The target was the large ribosomal subunit protein eL38 from Panagrolaimus.

Target sequence: MCKSRISNMPREVKEVKEFLILSRRKDAKYVTVKQNPDNVKFKLRCSKCLHTLVLKDKEKAGKFQSSLPKTLSIRYLK

Starting antibody Fv, numbered sequentially along each chain: VH: QVQLKESGPGLVAPSQSLSITCTVSGLSSTGYNMNWVRQPPGKGLEWLGMIDSNGDTLYNSTLKSRLSISKDNSKSQIFLKMNSLQTIDDARYYCVRVRVLQMLEMYWGQGTLVTVSA VL: QAVVTQESALTTSPGETVTLTCRSSTGAVAESNNVNWVQEKPDHLFTGLIGAAGNRVPGVPARFSGSLIGDKAALTITGAQTEDEAIYFCALSYGHRWVFGGGTKLTVL

Computed backbone of the complex, before any changes:
Amino acid sequence: MCKSRISNMPREVKEVKEFLILSRRKDAKYVTVKQNPDNVKFKLRCSKCLHTLVLKDKEKAGKFQSSLPKTLSIRYLK
Amino acid sequence: QVQLKESGPGLVAPSQSLSITCTVSGLSSTGYNMNWVRQPPGKGLEWLGMIDSNGDTLYNSTLKSRLSISKDNSKSQIFLKMNSLQTIDDARYYCVRVRVLQMLEMYWGQGTLVTVSA
Amino acid sequence: QAVVTQESALTTSPGETVTLTCRSSTGAVAESNNVNWVQEKPDHLFTGLIGAAGNRVPGVPARFSGSLIGDKAALTITGAQTEDEAIYFCALSYGHRWVFGGGTKLTVL
């Protein structure tokens, strides 16, 4: 997982399944969702890491967003 | 044009079950959460629960034992079932579409009135 | 469970700016609460006005804006119109759960 000190530099996660596992960690704090013209970005803030998932298929992104833990705080960016 | 239409029984006897159907048209199958909200006469709004596009549910904790939300994707229908109705359950019941990728924009049906009487 | 509190009633006049507020019993209202604003008009017609982060729902007049002010969420109507007379609810998300405020009756005289 993340072994370094706190970093604001994004770590790209390439697989949905890996992001979901990270989102269930005890130190997962919130996810930020940004819908761009060509993609949707999900950024998971953990205590020491920021994990980024980029999905180009917006329908897949909507389904994926529903798979995040229901207790996890989700923030939306314009 | 998104359309949400609730269909319910109108009148329910005490201790019986309520079933309400929300028919949704003009939607994609993903990117939303369907919520149920009620408004008792002359009162405010109470969130009852939701079902997401994967079929996972969450319920109002005080009502959870009496509630069931389900869906039939092939018919674009969302269902609310509530058991053991009493007069305190008198309300207008709404289905509410929340667009999870579009800043949680809410789209409301017109609601269906449910009255519990003997 | 959180309690969300709004003014019970406010009065304004056409052309005036009015601000409705929304407060949470659990602390300062934050971006993660994704405050929504909903308008109720006769007969039981509910319309979403403002989504997360002050996002105005398509078709909603530009005079409506949502923001966070201090510890509260706010709905501001800049240049109120007589047709804005309605009941306004805020809704705060806690995870994927929603808690509605008690509603503010706005009178426009």

Every structure and outcome here was predicted by computer, and none was measured in an assay.

The first candidate combined light p.Ala52Ile in CDR-L2 with light p.His96Glu in CDR-L3. Ala52 had rested against the target's Tyr76, while His96 lay along the target's Lys70 and hydrogen-bonded to its backbone. The result was a large predicted loss. The complex could not be placed reliably, so there were no new contacts to read, though isoleucine may have been too bulky beside Tyr76.

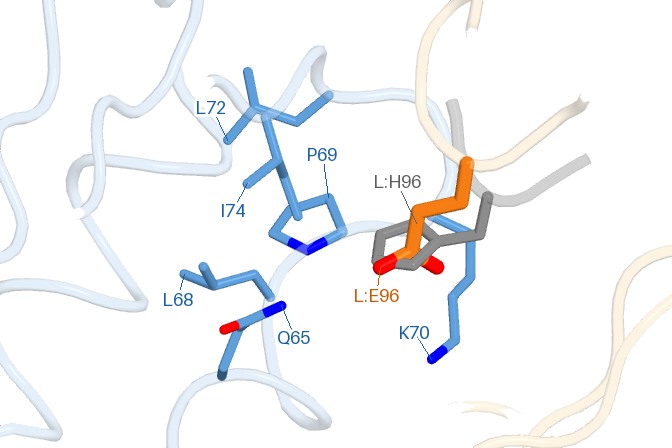
Light p.His96Glu near the target's Pro69, Lys70 and Leu72, with the old side chain gray, the new one orange and target residues blue. Throughout, dashed lines are the polar contacts of just the one model drawn; the text follows the consensus of the predictions, so the two can differ.

Next came heavy p.Leu101Ile in CDR-H3 and light p.Gly54Asn in CDR-L2. Leu101 had sat against Ala61 and Gly62 on a target helix, and Gly54 only grazed the target's Lys78. This candidate was far inferior by the score, again without a trustworthy structure. Branching close to the backbone or losing a flexible glycine could each have disturbed a loop.

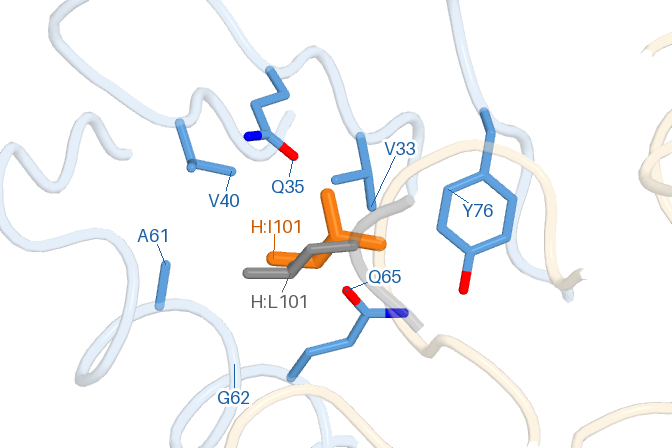
Heavy p.Leu101Ile with the target's Val40, Ala61 and Gly62.

Heavy p.Asp52Asn in CDR-H2 was tried with heavy p.Leu101Gln. Asp52 had touched the target's Ser66 and formed a salt bridge with Lys70, while Leu101 covered Ala61 and Gly62. The pair gave a predicted loss. Gln101 made hydrogen bonds to the target's Gln35 and Gln65, but neutral Asn52 hardly reached its partners, and heavy Leu58 and light His96 also lost interactions with Lys70. The new bonds apparently could not make up for the looser hold on that lysine.

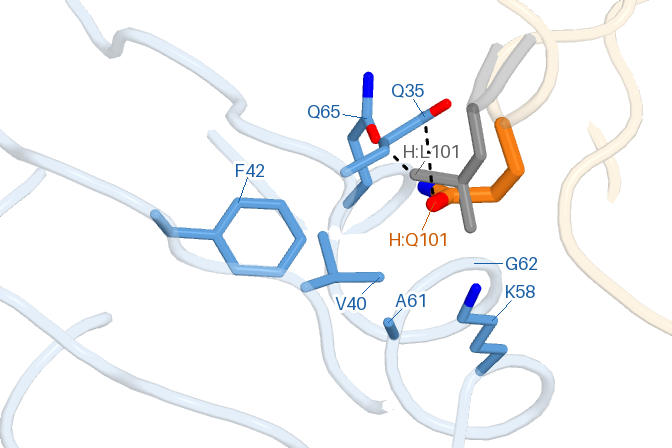
Heavy p.Leu101Gln with the target's Gln35, Gly62 and Gln65.

Heavy p.Val100Leu in CDR-H3 was paired with light p.His96Asn. Val100 had leaned on the target's Gln65 and bonded through its backbone to Tyr76, and His96 held Lys70. The candidate was superior by the score, and both swaps were carried forward. Leu100 kept the same partners, while Asn96 stayed against Lys70 without the hydrogen bond. The longer leucine may have fitted better, but the contacts did not explain the gain.

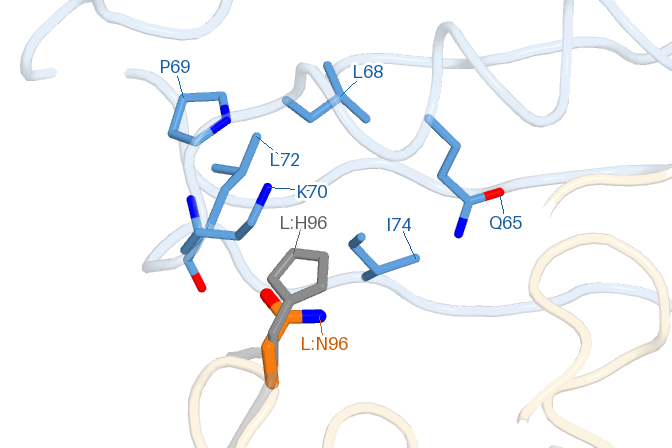
Light p.His96Asn with the target's Pro69, Lys70 and Leu72.

On this new background came heavy p.Leu101Asn and light p.Ala52Val. Leu101 now reached the target's Val40 as well as Ala61 and Gly62, and Ala52 still met Tyr76. A large predicted loss followed, with no dependable model of the complex. Both candidates that enlarged light Ala52 had ended this way, hinting at little room there, although each carried another swap.

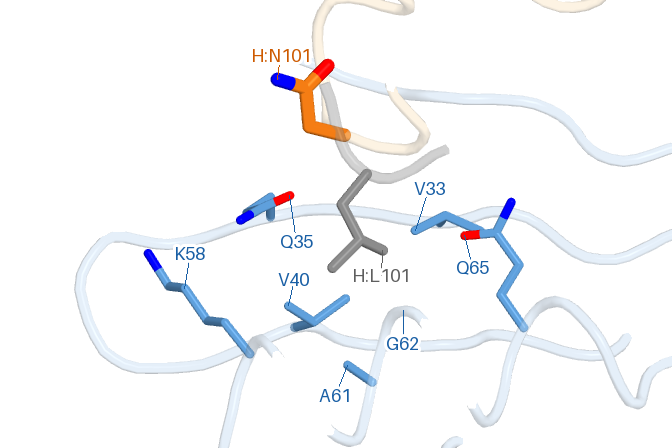
Heavy p.Leu101Asn with the target's Val40, Ala61 and Gly62.

Another candidate carried heavy p.Ser53Asn in CDR-H2 and heavy p.Leu104Ser in CDR-H3. Ser53 had hydrogen-bonded to the target's Ser66, and Leu104 lay against Tyr76. It proved inferior by the score. Asn53 merely brushed the helix, and Ser104 scarcely reached the tyrosine. Giving up either the short polar link or the hydrophobic cover for the ring could have accounted for the drop.

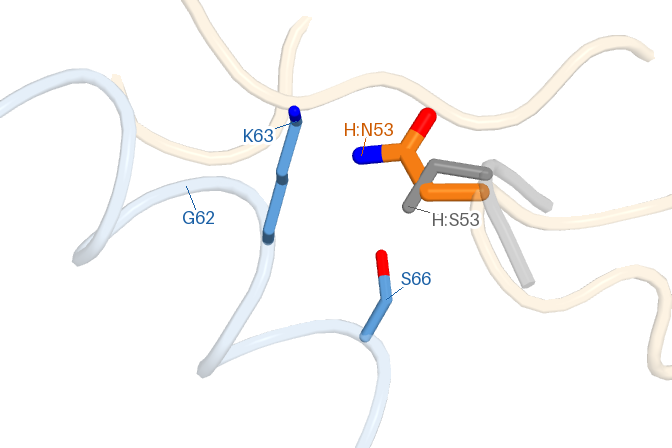
Heavy p.Ser53Asn with the target's Gly62, Lys63 and Ser66.

Heavy p.Asp52His and p.Ser53Tyr placed rings side by side in CDR-H2, where Asp52 had paired with the target's Lys70 and Ser53 had bonded to Ser66. This was a predicted loss. His52 touched Ser66 and Tyr53 lay against Lys63, but the salt bridge and the serine's hydrogen bond were gone. Heavy Asn54 also traded its bond to the target's Ser67 for one to the Ser66 backbone. The rings probably disrupted a polar network suited to small side chains.

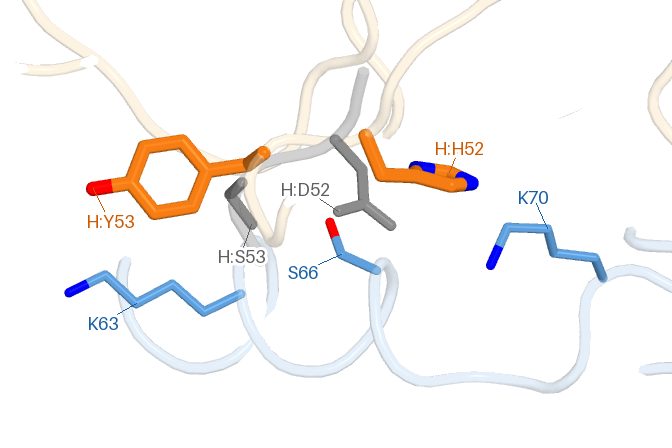
Heavy p.Asp52His and p.Ser53Tyr with the target's Lys63, Ser66 and Lys70.

Heavy p.Asp52Ala was then combined with heavy p.Leu101Met, changing the partner of Lys70 and the residue over Val40, Ala61 and Gly62. By the score, this was far inferior. Met101 kept those contacts and added Gln65 and a backbone bond to Gln35. Ala52, however, was almost out of reach of the target, and heavy Asn54 and Gln102 lost their bonds to Ser67 and Gln35. The missing charge was a likely contributor.

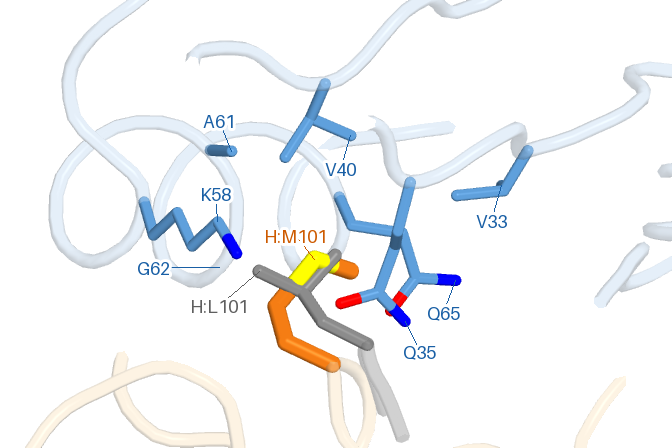
Heavy p.Leu101Met with the target's Val40, Ala61, Gly62 and Gln65.

Heavy p.Leu100Val restored the original residue beside the target's Gln65 and Tyr76, together with light p.Asn34Lys in CDR-L1. Asn34 had touched Tyr76 and hydrogen-bonded to the backbone of the target's Ile74. The predicted loss was large, and no reliable binding arrangement emerged. Valine had been compatible with the starting complex, so suspicion fell more on the long, charged lysine.

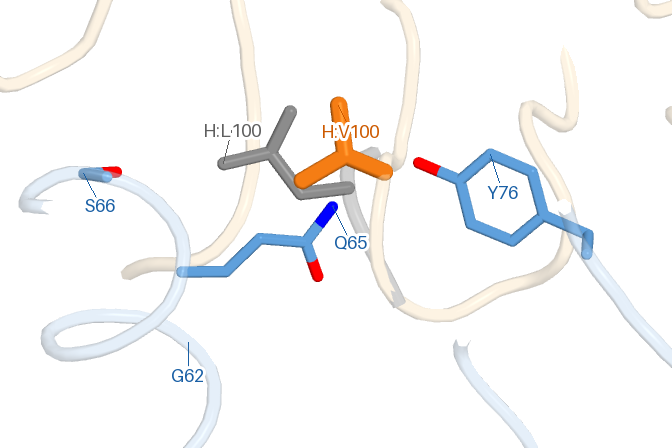
Heavy p.Leu100Val with the target's Gln65, Ser66 and Tyr76.

Light p.Glu31Trp and p.Ser32Trp changed CDR-L1 residues that had only skimmed the target, Glu31 at Arg75 and Ser32 from Ser73 to Arg75. The candidate came out far inferior by the score. Both tryptophans lay against Arg75, and Trp31 also reached Tyr76 and Leu77. Meanwhile, heavy Gln102 lost its bond to Gln35 and heavy Met103 left Leu77, suggesting that bulk at the rim had unsettled CDR-H3.

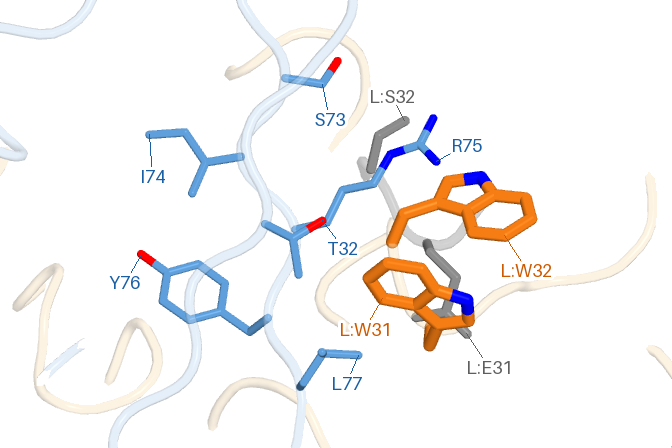
Light p.Glu31Trp and p.Ser32Trp with the target's Arg75, Tyr76 and Leu77.

Heavy p.Asp52Asn returned, this time with heavy p.Leu104Ile. The old residues had supplied the salt bridge to Lys70 and a hydrophobic contact with Tyr76. The outcome was a large predicted loss, with the complex too uncertain to interpret. Although both swaps roughly preserved size, they may have weakened separate anchors at once.

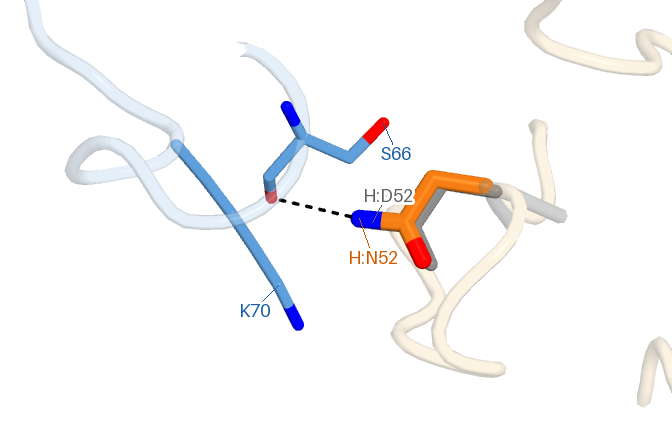
Heavy p.Asp52Asn with the target's Ser66 and Lys70.

Within CDR-H3, heavy p.Leu100Ile was joined by heavy p.Met103His. Leu100 had contacted Gln65 and Tyr76, and Met103 stretched along the target's Tyr76, Leu77 and Lys78. This brought a predicted gain and became the best design so far. Ile100 added a hydrogen bond from its backbone to Gln65, while His103 stayed on Tyr76 and bonded to the Leu77 backbone. Heavy Leu101 and Gln102 also settled against Gln65 and Gln35, respectively, so the whole loop may have been better seated.

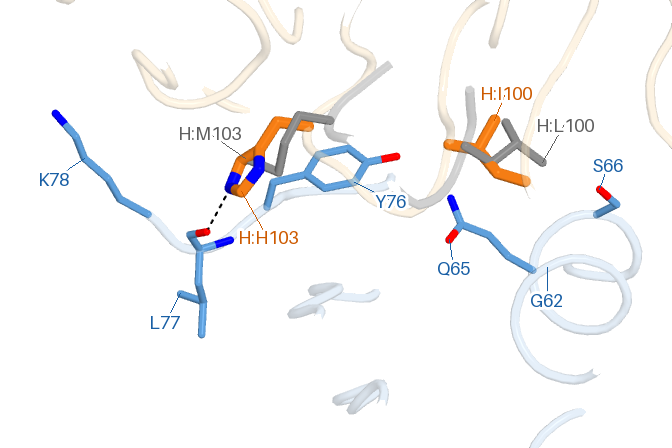
Heavy p.Leu100Ile and p.Met103His with the target's Gln65, Tyr76 and Leu77.

Heavy p.Arg99Asn in CDR-H3 came with light p.Gly95Lys in CDR-L3. Arg99 had no lasting contact with the target, and Gly95 just brushed Lys70. The pair was superior by the score, and both were kept. Lys95 reached the target's Thr71 and heavy Asn54 gained a bond to the Lys63 backbone, although the recently added contacts of Leu101 and Gln102 faded. Asn99 remained clear of the target. Extra reach at Thr71 may have helped, as may an indirect effect on CDR-H3.

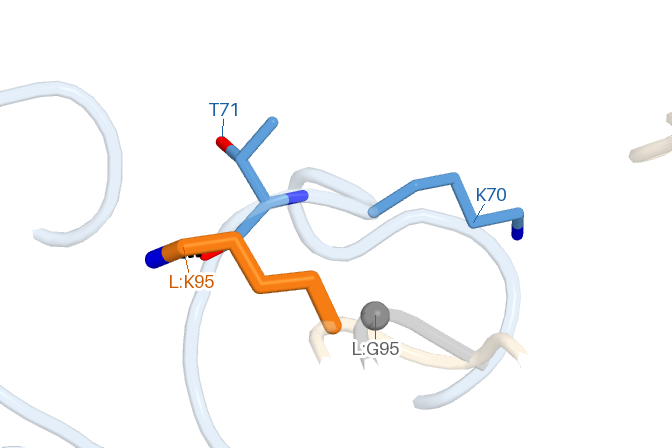
Light p.Gly95Lys with the target's Lys70 and Thr71.

Heavy p.Asp52Ile and light p.Lys95Asp then replaced the residues holding Lys70 and Thr71. The score rated this inferior to the best design so far. Ile52 only grazed Ser66, Asp95 found no stable partner, and heavy Asn54 lost its bonds to Lys63 and Ser67. An acid on the light chain apparently could not stand in for the one removed from CDR-H2.

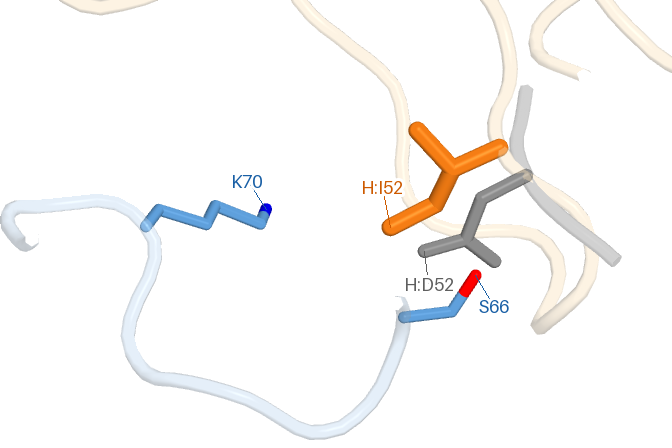
Heavy p.Asp52Ile with the target's Ser66 and Lys70.

Heavy p.Ile100Leu was tested with light p.Asn96Gly. Ile100 had bonded through its backbone to Gln65 and Tyr76, and Asn96 by now hydrogen-bonded to the Lys70 backbone. Together they produced a large predicted loss. Leu100 kept its bonds and also touched Ser66, whereas Gly96 lost hold of the target and heavy Asn54 let go of Lys63. Since leucine had served in an earlier best design, the missing side chain at light 96 seemed the likelier cause.

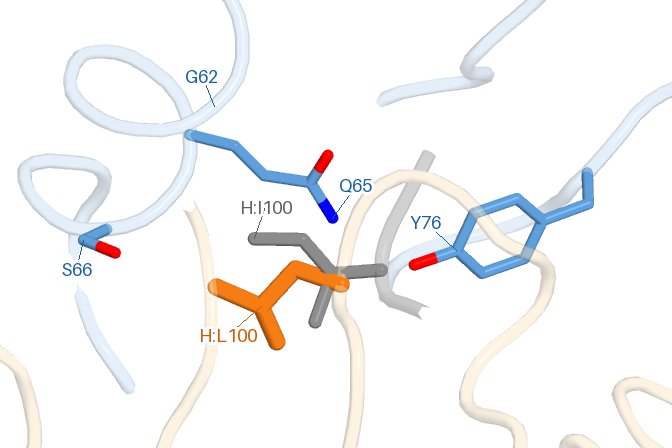
Heavy p.Ile100Leu with the target's Gln65, Ser66 and Tyr76.

Heavy p.Leu104Ile and light p.Asn34Pro both altered residues touching Tyr76, with Asn34 also bonded to the Ile74 backbone. The candidate was far inferior by the score. Both replacements still met the tyrosine, but proline could not supply the hydrogen bond. Heavy His103 also slipped off Tyr76, and heavy Gln102 lost its bond to Gln35. Simply touching the ring appeared insufficient when the surrounding fit changed.

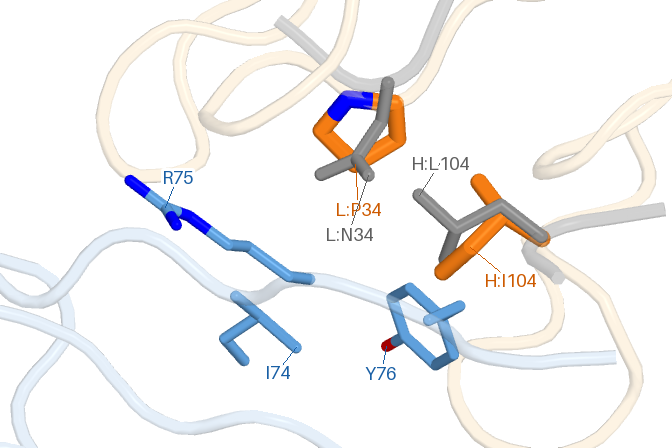
Light p.Asn34Pro and heavy p.Leu104Ile with the target's Ile74, Arg75 and Tyr76.

Heavy p.Thr30Ser in CDR-H1 accompanied heavy p.Leu104Phe. Thr30 had rested on the target's Glu59 and Lys63, and Leu104 on Tyr76. The prediction was a large loss. Yet Ser30 added hydrogen bonds to Glu59, Phe104 reached Ile74 as well as Tyr76, and heavy Asp56 gained a salt bridge with Lys70. Light Ala52 lost contact with Tyr76, so phenylalanine may have crowded that site, but the contacts explained the drop poorly.

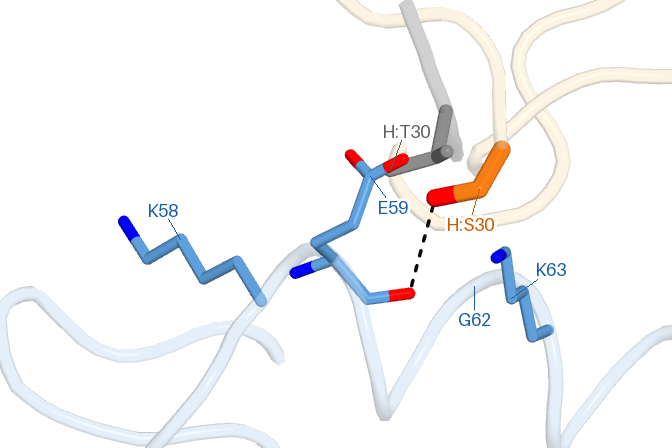
Heavy p.Thr30Ser with the target's Glu59 and Lys63.

Heavy p.Leu101Thr and light p.Asn96Leu replaced the residue over Val40, Ala61 and Gly62 and the one bonded to the Lys70 backbone. The score was essentially unchanged, and neither swap was kept. Thr101 hydrogen-bonded to Gln35, while heavy Gln102 lost its own bond there. Leu96 lay against Lys70, and light Glu31 gained a salt bridge with Arg75. Gains and losses may have balanced, suggesting some freedom at both positions.

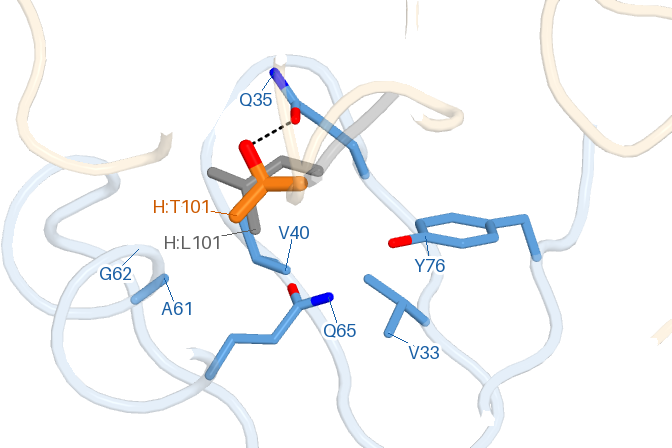
Heavy p.Leu101Thr with the target's Gln35, Val40 and Ala61.

The best design overall carried heavy p.Arg99Asn, p.Val100Ile and p.Met103His, with light p.Gly95Lys and p.His96Asn. It was far superior to the start by the score, and its interface was predicted with confidence.

Final sequence: VH: QVQLKESGPGLVAPSQSLSITCTVSGLSSTGYNMNWVRQPPGKGLEWLGMIDSNGDTLYNSTLKSRLSISKDNSKSQIFLKMNSLQTIDDARYYCVRVNILQHLEMYWGQGTLVTVSA VL: QAVVTQESALTTSPGETVTLTCRSSTGAVAESNNVNWVQEKPDHLFTGLIGAAGNRVPGVPARFSGSLIGDKAALTITGAQTEDEAIYFCALSYKNRWVFGGGTKLTVL

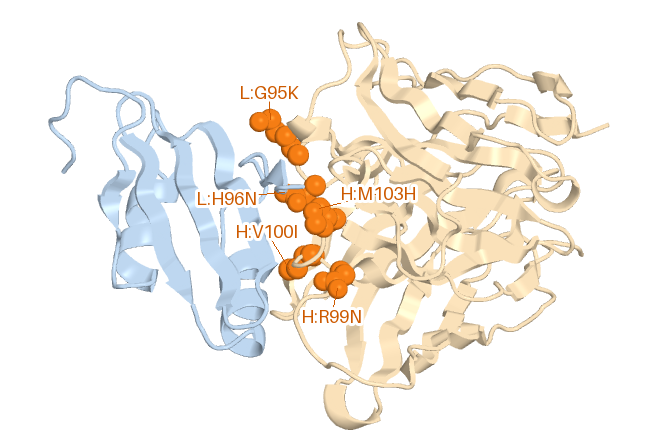
The whole final complex, with the target pale blue, the binder pale orange and side chains that differ from the start as orange spheres.

Swaps always came in pairs, so preferences at single positions remained inferences. Around the target's Ser66, Ser67 and Lys70, the predictions favored a compact polar CDR-H2, with aspartate at heavy 52 for the salt bridge and Ser53 and Asn54 for hydrogen bonds. Every candidate that replaced Asp52 or Ser53 lost ground. Nearby, they favored lysine at light 95 to reach Thr71, and a neutral side chain at light 96 able to reach Lys70, such as asparagine or perhaps leucine.

Around the target's Tyr76, the predictions favored a close fit from heavy Leu104, small light Ala52 and light Asn34 with its bond to the Ile74 backbone. The preferred CDR-H3 had isoleucine at heavy 100 against Gln65 and histidine at heavy 103 bonding to the Leu77 backbone. Leucine at heavy 101 covered Val40, Ala61 and Gly62, though threonine was tolerated in one pairing.

The changes to avoid, by these predictions, were removing the acid that faced Lys70, reshaping heavy 104, light 52 or light 34 around Tyr76, stripping the side chain from light 96, and loading CDR-L1 with large aromatics. Extra contacts seldom paid off when they came at the expense of the established ones.